# Recognition of a DUF2591 domain-containing protein by an antibody Fv

The target, a DUF2591 domain-containing protein from Burkholderiales: MNVADLEGPLLDYWVARAAQLPKPRVDDGFCWIEEPACDGDPAGALEAAFAPSTDWTHGGPFIERALICIGYSDAHAWGAGPTGEAPQFRAYGATPLVAAMRFYVANRFGSEVPDEDQPAAD

The starting Fv: VH: QVQLVQSGAEVKKPGASVKVSCKASGYTFVFYSIHWVRQAPGQGLEWMGYISDKFGDTNYHQNFKDRVTMTRDTSISTAYMELSRLRSDDTAVYYCAREVFLRTRPVGFPPWGQGTTVTVSS VL: DIVMSQSPSSLSASVGDRVTITCKSSQSLYDAKFNLNLLAWYQQKPGKSPKLLIHWASYRASGVPDRFSGSGSGTDFTLTISSLQPEDFATYYCQQNSDLYTFGQGTKLEIK

Structure prediction before any mutation:
């Protein structure tokens, strides 16, 4: 699957893979990641919805830490790419977060990722 | 270790304000809502409101809506509750608590902070 | 607000006794989407913060001993301690999380 075609929970899943977050999986329209548990938590694995492509609170830290350059392109879409004297956009999206998260994934895996629906839950 | 650590005890005069902090550690702060619950001496638990994991939106119980402000600073994983126009019957222990979900289903509050005693006396 | 009524307000029991505490809500806590009742039980020991015991009416939280069990559905719920231990001296609260959040008034359990 082309990274340029990733959207929604599948894009979020590949961001989690790129960031090496614990046990990412797509289910019920969300990307889930495993979170640490303590005494008094519910029995079983604790999972949280991870939505960096639609939630700035999730996606912003990735943009900041990876120094992602974002701007509006001539193609009437948001572009994202590496920093430099002039921006060189290498990923695009309808929103700044989508563009930035596609760049984040492509920077790790290149222009294509496997066509699997999701890996098995660990 | 997953934990919530609250600021120390406060003694206030009627009419003053108090701001209690709740610092989270051992988990991803922005994935969970933080609730505030108080307990007057010898009384039961009283839910005050929460600050949401989504954009820091708040929801206050009607009894506190005009006097309470809940905020957070995600850069230091800290939630705050400020109660204004204090009265003697605001004397209580104030708790913060994390709400957890399993697969979008609300579970309950683990863990709780250790509590902050606020005494309002003339 | 959904009103939560606990009974009894207090009780005394001996080590080894079976104890039941009831909780009644003013509205059904059943969530048809998930087939679950949105009710939790908390234990609070003197001078300590509350601790989650039971969620979804009957599911024990991690680290909670098997002697604690919850049952019920709709509007009527029960917490049972099958063999009371000295460390079970505490106040117990039910909580609904179906429509905002409401605690019951509490049940103080004293060990004889």
């Amino acid at each position: 699957m082309n990274v340029a075609d990733l959207e929604g929970p599948l894009l979020d899943y590949w961001v989690a893979r790129a960031a090496q977050l614990p046990k990412p999986r797509v289910d019920d329209g969300f990307c889930w990641i495993e979170e640490p548990a303590c005494d008094g938590d519910p029995a079983g694995a604790l999972e949280a919805a991870f939505a960096p492509s639609t939630d700035w609170t999730h996606g912003g830290p990735f943009i900041e830490r990876a120094l992602i350059c974002i701007g509006y392109s001539d193609a009437h879409a948001w572009g994202a790419g590496p920093t430099g004297e002039a921006p060189q956009f290498r990923a695009y999206g309808a929103t700044p977060l989508v563009a930035a998260m596609r760049f984040y994934v492509a920077n790790r895996f290149g222009s294509e990722v496997p066509d699997e629906d999701q890996p098995a839950a660990d | 270790q997953v934990q919530l650590v609250q600021s120390g005890a406060e003694v206030k005069k009627p009419g003053a304000s108090v701001k209690v902090s709740c610092k989270a550690s051992g988990y991803t702060f922005v994935f969970y809502s933080i609730h505030w619950v108080r307990q007057a001496p010898g009384q039961g638990l009283e839910w005050m409101g929460y600050i949401s994991d989504k954009f820091g939106d708040t929801n206050y119980h009607q009894n506190f809506k005009d006097r309470v402000t809940m905020t957070r600073d995600t850069s230091i994983s800290t939630a705050y509750m400020e109660l204004s126009r204090l009265r003697s019957d605001d004397t209580a222990v104030y708790y913060c608590a994390r709400e957890v979900f399993l697969r979008t289903r609300p579970v309950g509050f683990p863990p709780w902070g250790q509590g902050t005693t606020v005494t309002v006396s003339s | 607000d959904i009103v939560m009524s606990q009974s009894p307000s207090s009780l005394s029991a001996s080590v080894g006794d079976r104890v039941t505490i009831t909780c009644k809500s003013s509205q059904s806590l059943y969530d048809a989407k998930f087939n679950l009742n949105l009710l939790a039980w908390y234990q609070q020991k003197p001078g300590k913060s509350p601790k989650l015991l039971i969620h979804w009416a009957s599911y024990r939280a991690s680290g909670v001993p098997d002697r604690f069990s919850g049952s019920g559905s709709g509007t009527d719920f029960t917490l049972t301690i099958s063999s009371l231990q000295p460390e079970d001296f505490a106040t117990y609260y039910c909580q609904q999380n179906s429509d905002l959040y409401t605690f019951g008034q509490g049940t103080k359990l004293e060990i004889k």

The site centres on an acidic target loop running from E35 to L46, together with neighbouring strands and a helical patch at T57 and H58. Binder residues are labelled VH or VL and numbered sequentially along each chain; unlabelled residues belong to the target.

Each variant is compared with the parent sequence, the best design up to that point. All structures, and all gains, losses and ties, are computed rather than measured.

## 1. VH R98Y

The Fv carrying VH R98Y is predicted to bind less well than the parent sequence. In CDR-H3, VH R98 forms a salt bridge with D41 of the target loop. Tyrosine cannot supply that charge, a likely cause of the loss, although the variant cannot be placed reliably. Arginine stays.

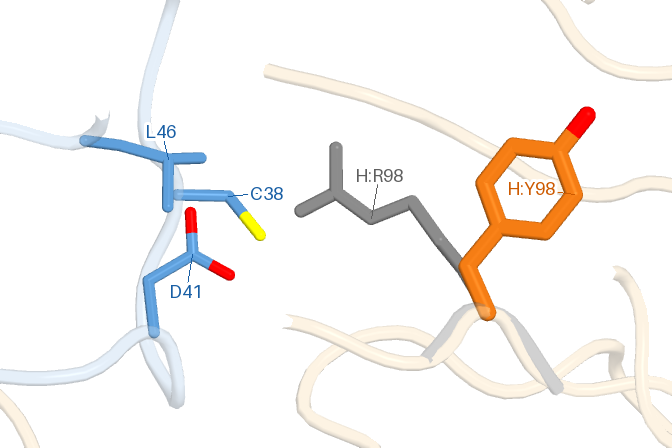
VH R98Y overlaid on the parent pose near C38, D41 and L46, with the old side chain gray, the new one orange and target residues blue. Throughout, dashed lines are the polar contacts of just the one model drawn; the text counts only contacts that most of the models share.

## 2. VL A61H

VL A61H harms predicted binding. The small CDR-L2 alanine rests against G40, where an imidazole ring may not fit. With no dependable model of the variant, crowding remains an inference. Alanine is retained.

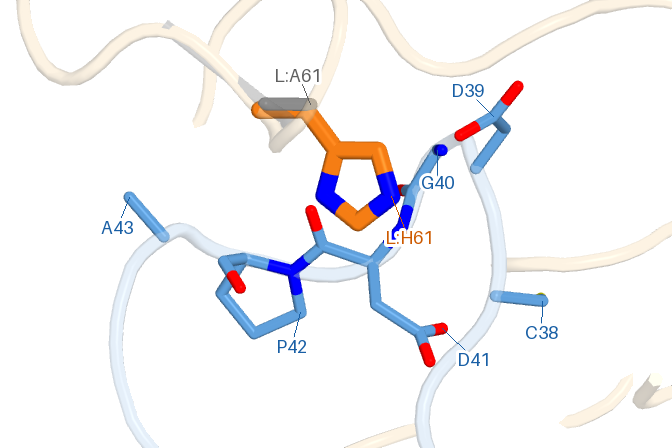
VL A61H overlaid on the parent pose, beside target residues C38 to A43.

## 3. VL S62R

After VL S62R, the Fv is expected to hold the target far more tightly. The CDR-L2 serine makes backbone-to-backbone hydrogen bonds with G40 and D41. Arginine preserves these, lies against C38 and D39, and adds a hydrogen bond to the G44 backbone. Its reach and positive charge plausibly suit this acidic loop. The change is carried forward.

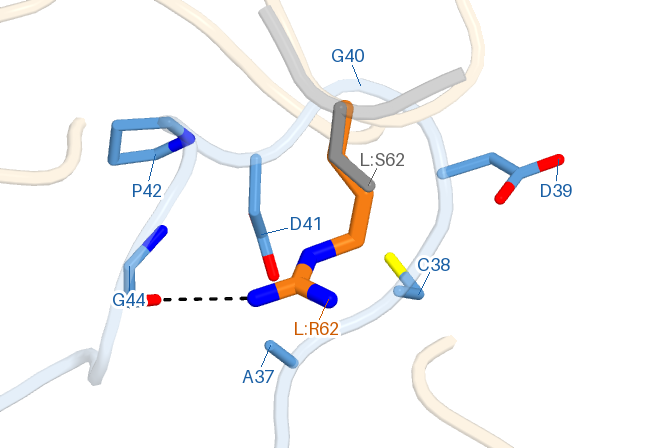
VL S62R with target residues A37 to P42 and G44.

## 4. VH F31Y

The variant bearing VH F31Y underperforms the parent sequence in computed binding. Either ring at this CDR-H1 position sits among I33, E35, A48, F50 and H58, so the local contacts do not explain the decline. Elsewhere, VH R103 loses a salt bridge with D28, which may contribute. Phenylalanine stays.

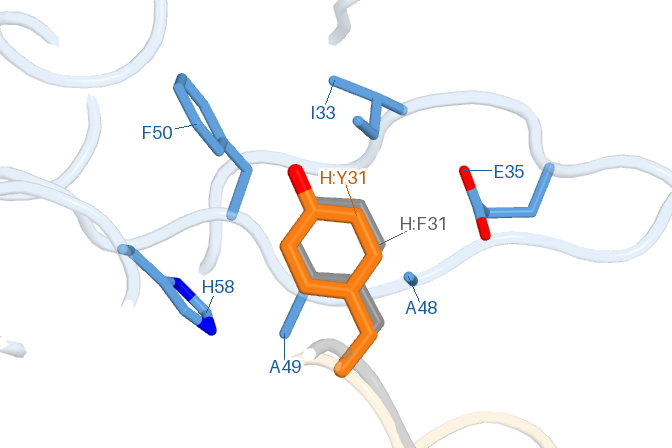
VH F31Y among target residues I33, E35, A48, A49, F50 and H58.

## 5. VH V30I + VH P110N + VL Y59N

For predicted binding, VH V30I + VH P110N + VL Y59N is highly beneficial. In CDR-H1, VH I30 keeps valine's contact with T57 and also reaches H58. In CDR-H3, VH P110 simply rests on G40 and D41, whereas asparagine keeps the G40 contact and hydrogen-bonds to D41 and the D39 backbone. VL position 59, in CDR-L2, has no persistent target contact before or after.

VL R62 also gains packing against D41 and a hydrogen bond to the P42 backbone. Better polar pairing and fuller packing could both help, but no single change can be given the credit. All three enter the parent sequence.

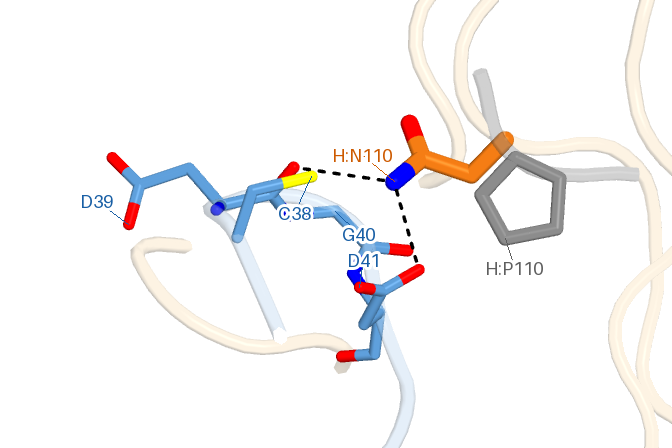
VH P110N beside target residues C38, D39, G40 and D41.

## 6. VH R103H

With VH R103H, the modelled hold on the target is far looser. This CDR-H3 arginine lies against D27 and W32 and forms salt bridges with D27, D28 and E47, despite the like charge of nearby R25. Histidine is shorter and mostly neutral, so it probably cannot span these carboxylates, though its own placement is uncertain. Arginine is kept.

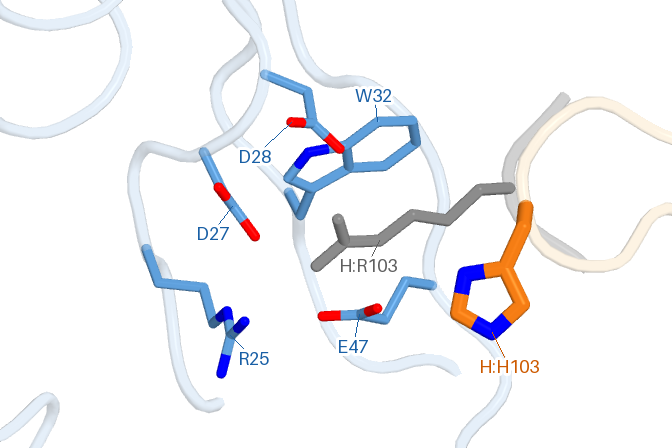
VH R103H overlaid on the parent pose, with target residues R25, D27, D28, W32 and E47.

## 7. VH Y27F + VH F31Y + VH F101L

The Fv carrying VH Y27F + VH F31Y + VH F101L roughly matches the parent sequence in predicted binding. In CDR-H1, VH Y27 grazes E35 and P36, and phenylalanine grazes only E35. VH Y31 loses I33 but keeps the other neighbours of that position. In CDR-H3, VH F101 brushes L46, and leucine brushes E47 as well.

Other contacts are traded: VH Y32 gains a hydrogen bond to E35, for example, while VH R103 loses its salt bridge with E47. The tie may conceal offsetting effects, and none of the changes is adopted.

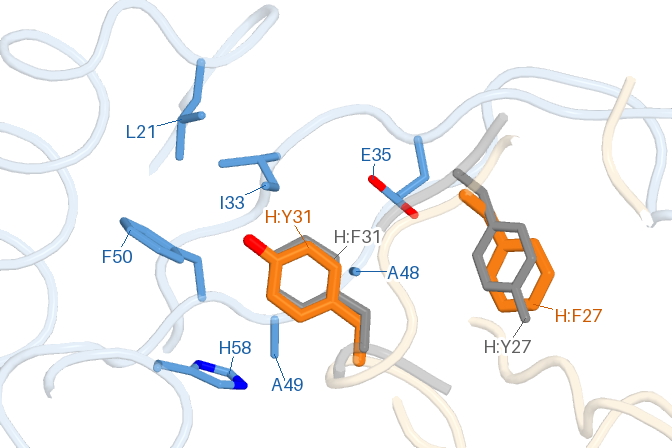
VH Y27F + VH F31Y with target residues including L21, I33, E35, F50 and H58.

## 8. VH Y27L

VH Y27L is very damaging to computed binding. Leucine meets Q20 in place of tyrosine's light contacts with E35 and P36. Some contacts form nearby, but VH T28 loses its backbone hydrogen bond to E35, VH V2 leaves C38 and VH I30 leaves T57. An aromatic ring here may support the shape of CDR-H1, which would fit the tolerance of phenylalanine within variant 7. Tyrosine stays.

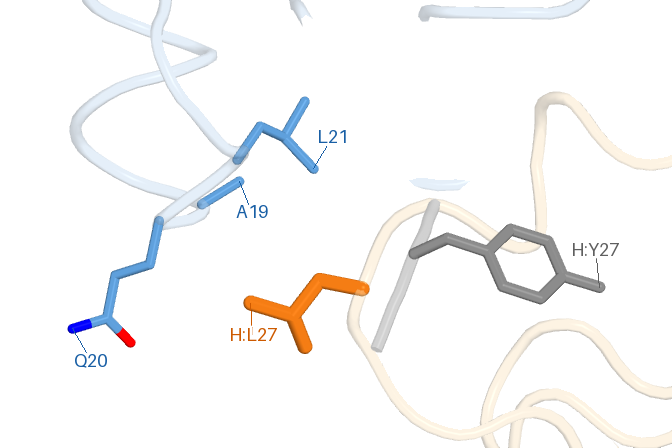
VH Y27L near target residues A19, Q20 and L21, with the parent overlaid on the variant's pose.

## 9. VH Y32A

After VH Y32A, the Fv is predicted to grip the target much more loosely. The CDR-H1 tyrosine lies against E35, while alanine makes no lasting contact. VH T28 also loses its hydrogen bonds to E35, and VH Q1 replaces VH V2 against C38. The ring, which is retained, seems to organise the surroundings of the glutamate.

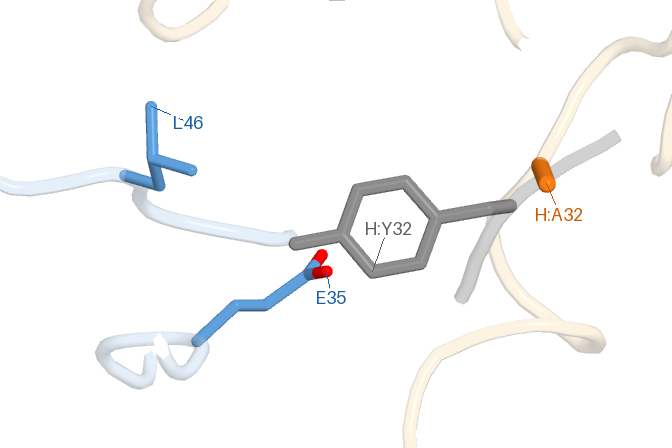
VH Y32A with target residues E35 and L46.

## 10. VH F101R

The variant with VH F101R outperforms the parent sequence in modelled binding. Both side chains merely brush L46, so direct contacts do not account for the gain. One possibility is that a positive charge at the rim of an acidic site is more useful than a hydrophobic ring. The change is carried forward.

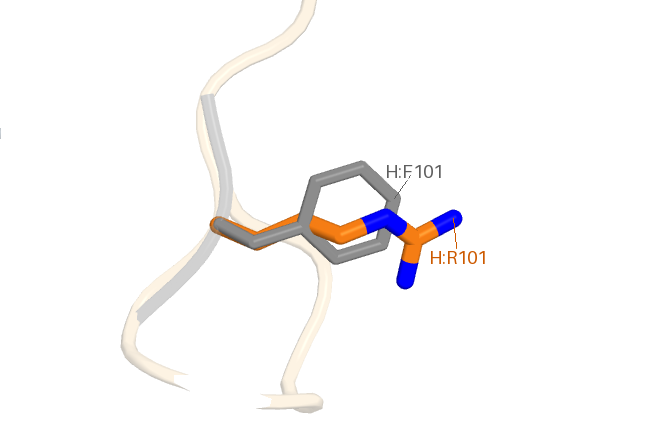
VH F101R, with no target residue near enough to be drawn.

## 11. VH V107M

For predicted binding, VH V107M is strongly harmful. Valine and methionine both contact P42 from CDR-H3, but in the variant VH L102 loses its own contact with that proline. The longer side chain may disturb a closely fitted hydrophobic cluster. Valine is kept.

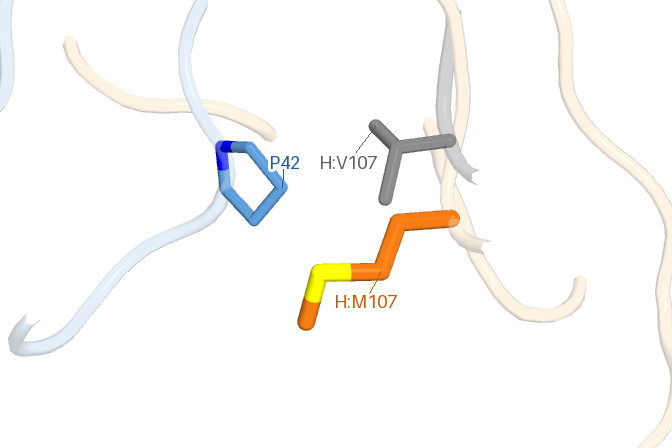
VH V107M against target residue P42.

## 12. VH F31L

With VH F31L, the expected hold is about as tight as that of the parent sequence. Leucine gives up E35 but still meets I33, A48, F50 and H58, suggesting that this patch does not require an aromatic ring. Among other adjustments, VH K54 gains a salt bridge with D55 and VH V100 moves from P42 to L46. The parent sequence keeps phenylalanine.

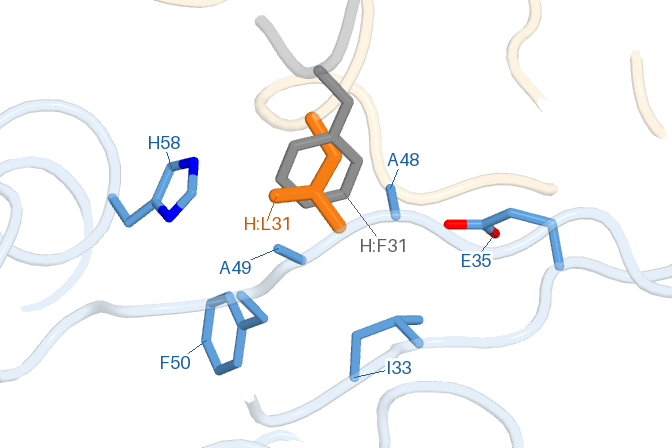
VH F31L among target residues I33, E35, A48, A49, F50 and H58.

## 13. VH R101G

The Fv bearing VH R101G falls far below the parent sequence in predicted binding. Arginine's glancing contact with L46 gives way to equally faint ones with target F30 and A49. The pose shifts, and VH V100 and VH L102 both leave P42. Glycine removes a charge and probably also loosens CDR-H3, since uncharged phenylalanine allows those P42 contacts. Arginine stays.

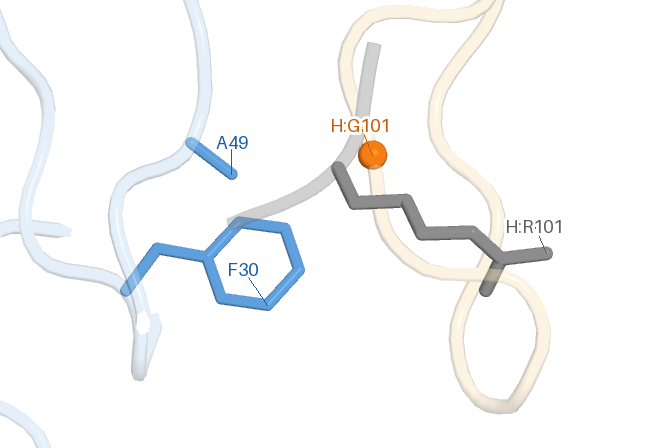
VH R101G near target residues F30 and A49, with the parent overlaid on the variant's pose.

## 14. VL R62S

The reversion VL R62S is detrimental to computed binding. Serine retains the main-chain pairing with G40 and D41 and hydrogen-bonds to the backbone at C38, G40 and D41. It lacks arginine's packing against A37 and D41 and its bonds to the P42 and G44 backbone. As in variant 3, length and charge appear to help, and arginine remains.

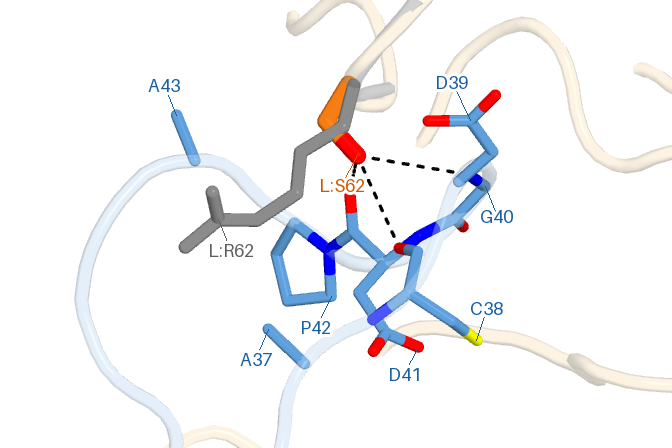
VL R62S beside target residues A37 to A43.

## 15. VH R101K

After VH R101K, the Fv is predicted to hold the target about as tightly as before. Lysine, like arginine, only skims L46. The tie is consistent with a general benefit from positive charge that does not depend on the guanidinium group. The parent sequence is unchanged.

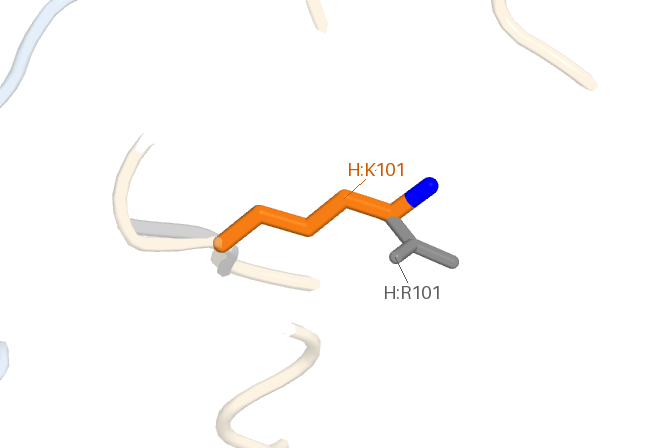
VH R101K, with no target residue within drawing distance.

## 16. VH Y32I

The variant carrying VH Y32I greatly underperforms the parent sequence in modelled binding. Tyrosine here both lies against E35 and hydrogen-bonds to it, while isoleucine finds no stable partner. As with alanine, VH T28 loses its bonds to E35 and VH V2 leaves C38. Aliphatic bulk apparently cannot replace the phenol ring, so tyrosine stays.

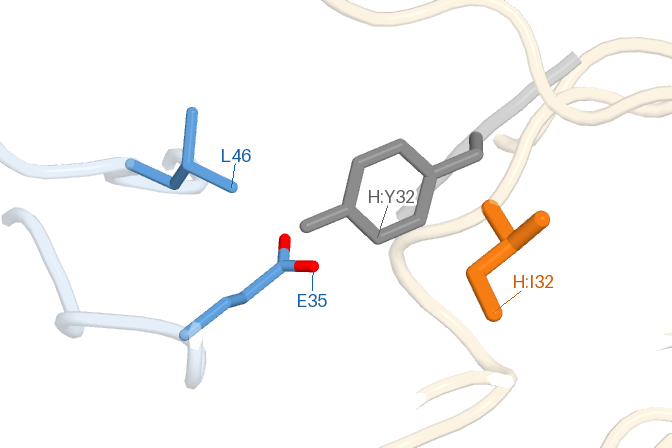
VH Y32I with target residues E35 and L46.

## The resulting design and the target's preferences

Variant 10 is the best of the series and is predicted to bind far better than the starting Fv. It carries VH V30I + VH F101R + VH P110N + VL Y59N + VL S62R.

Its sequence: VH: QVQLVQSGAEVKKPGASVKVSCKASGYTFIFYSIHWVRQAPGQGLEWMGYISDKFGDTNYHQNFKDRVTMTRDTSISTAYMELSRLRSDDTAVYYCAREVRLRTRPVGFNPWGQGTTVTVSS VL: DIVMSQSPSSLSASVGDRVTITCKSSQSLYDAKFNLNLLAWYQQKPGKSPKLLIHWASNRARGVPDRFSGSGSGTDFTLTISSLQPEDFATYYCQQNSDLYTFGQGTKLEIK

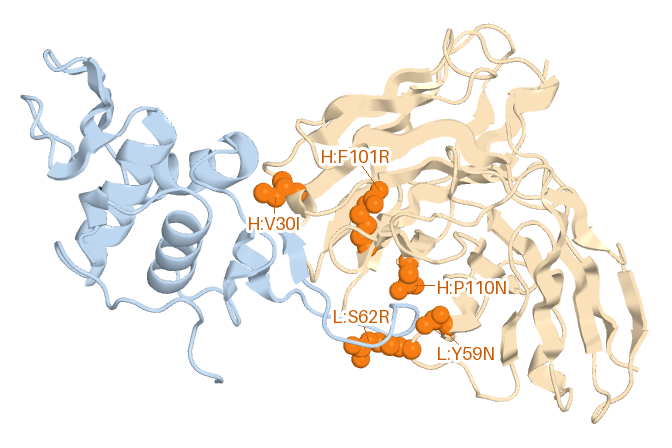
The whole final complex, with the target pale blue, the binder pale orange and side chains that differ from the start as orange spheres.

The predictions favor long, positive side chains facing the target's acidic surface: VH R98 at D41, VH R103 among D27, D28 and E47, and VL R62 along the loop backbone. At the peripheral VH position 101, arginine and lysine serve about equally. Hydrogen bonding by VH N110 and packing by VH I30 belong to a favorable combination with VL N59, although their separate worth is untested.

They also favor closely fitted nonpolar residues: a small VL A61 against G40, and VH V100, VH L102 and VH V107 around P42. VH position 31 accepts phenylalanine or leucine, while tyrosine on its own fares worse. Around E35, the models prefer VH Y32 and an aromatic residue at VH position 27, which appear to support the hydrogen bonds of VH T28.

On the same computed evidence, the changes to avoid are removing the interface arginines, putting larger side chains at VL position 61 or VH position 107, placing glycine at VH position 101, and making VH position 27 or 32 aliphatic.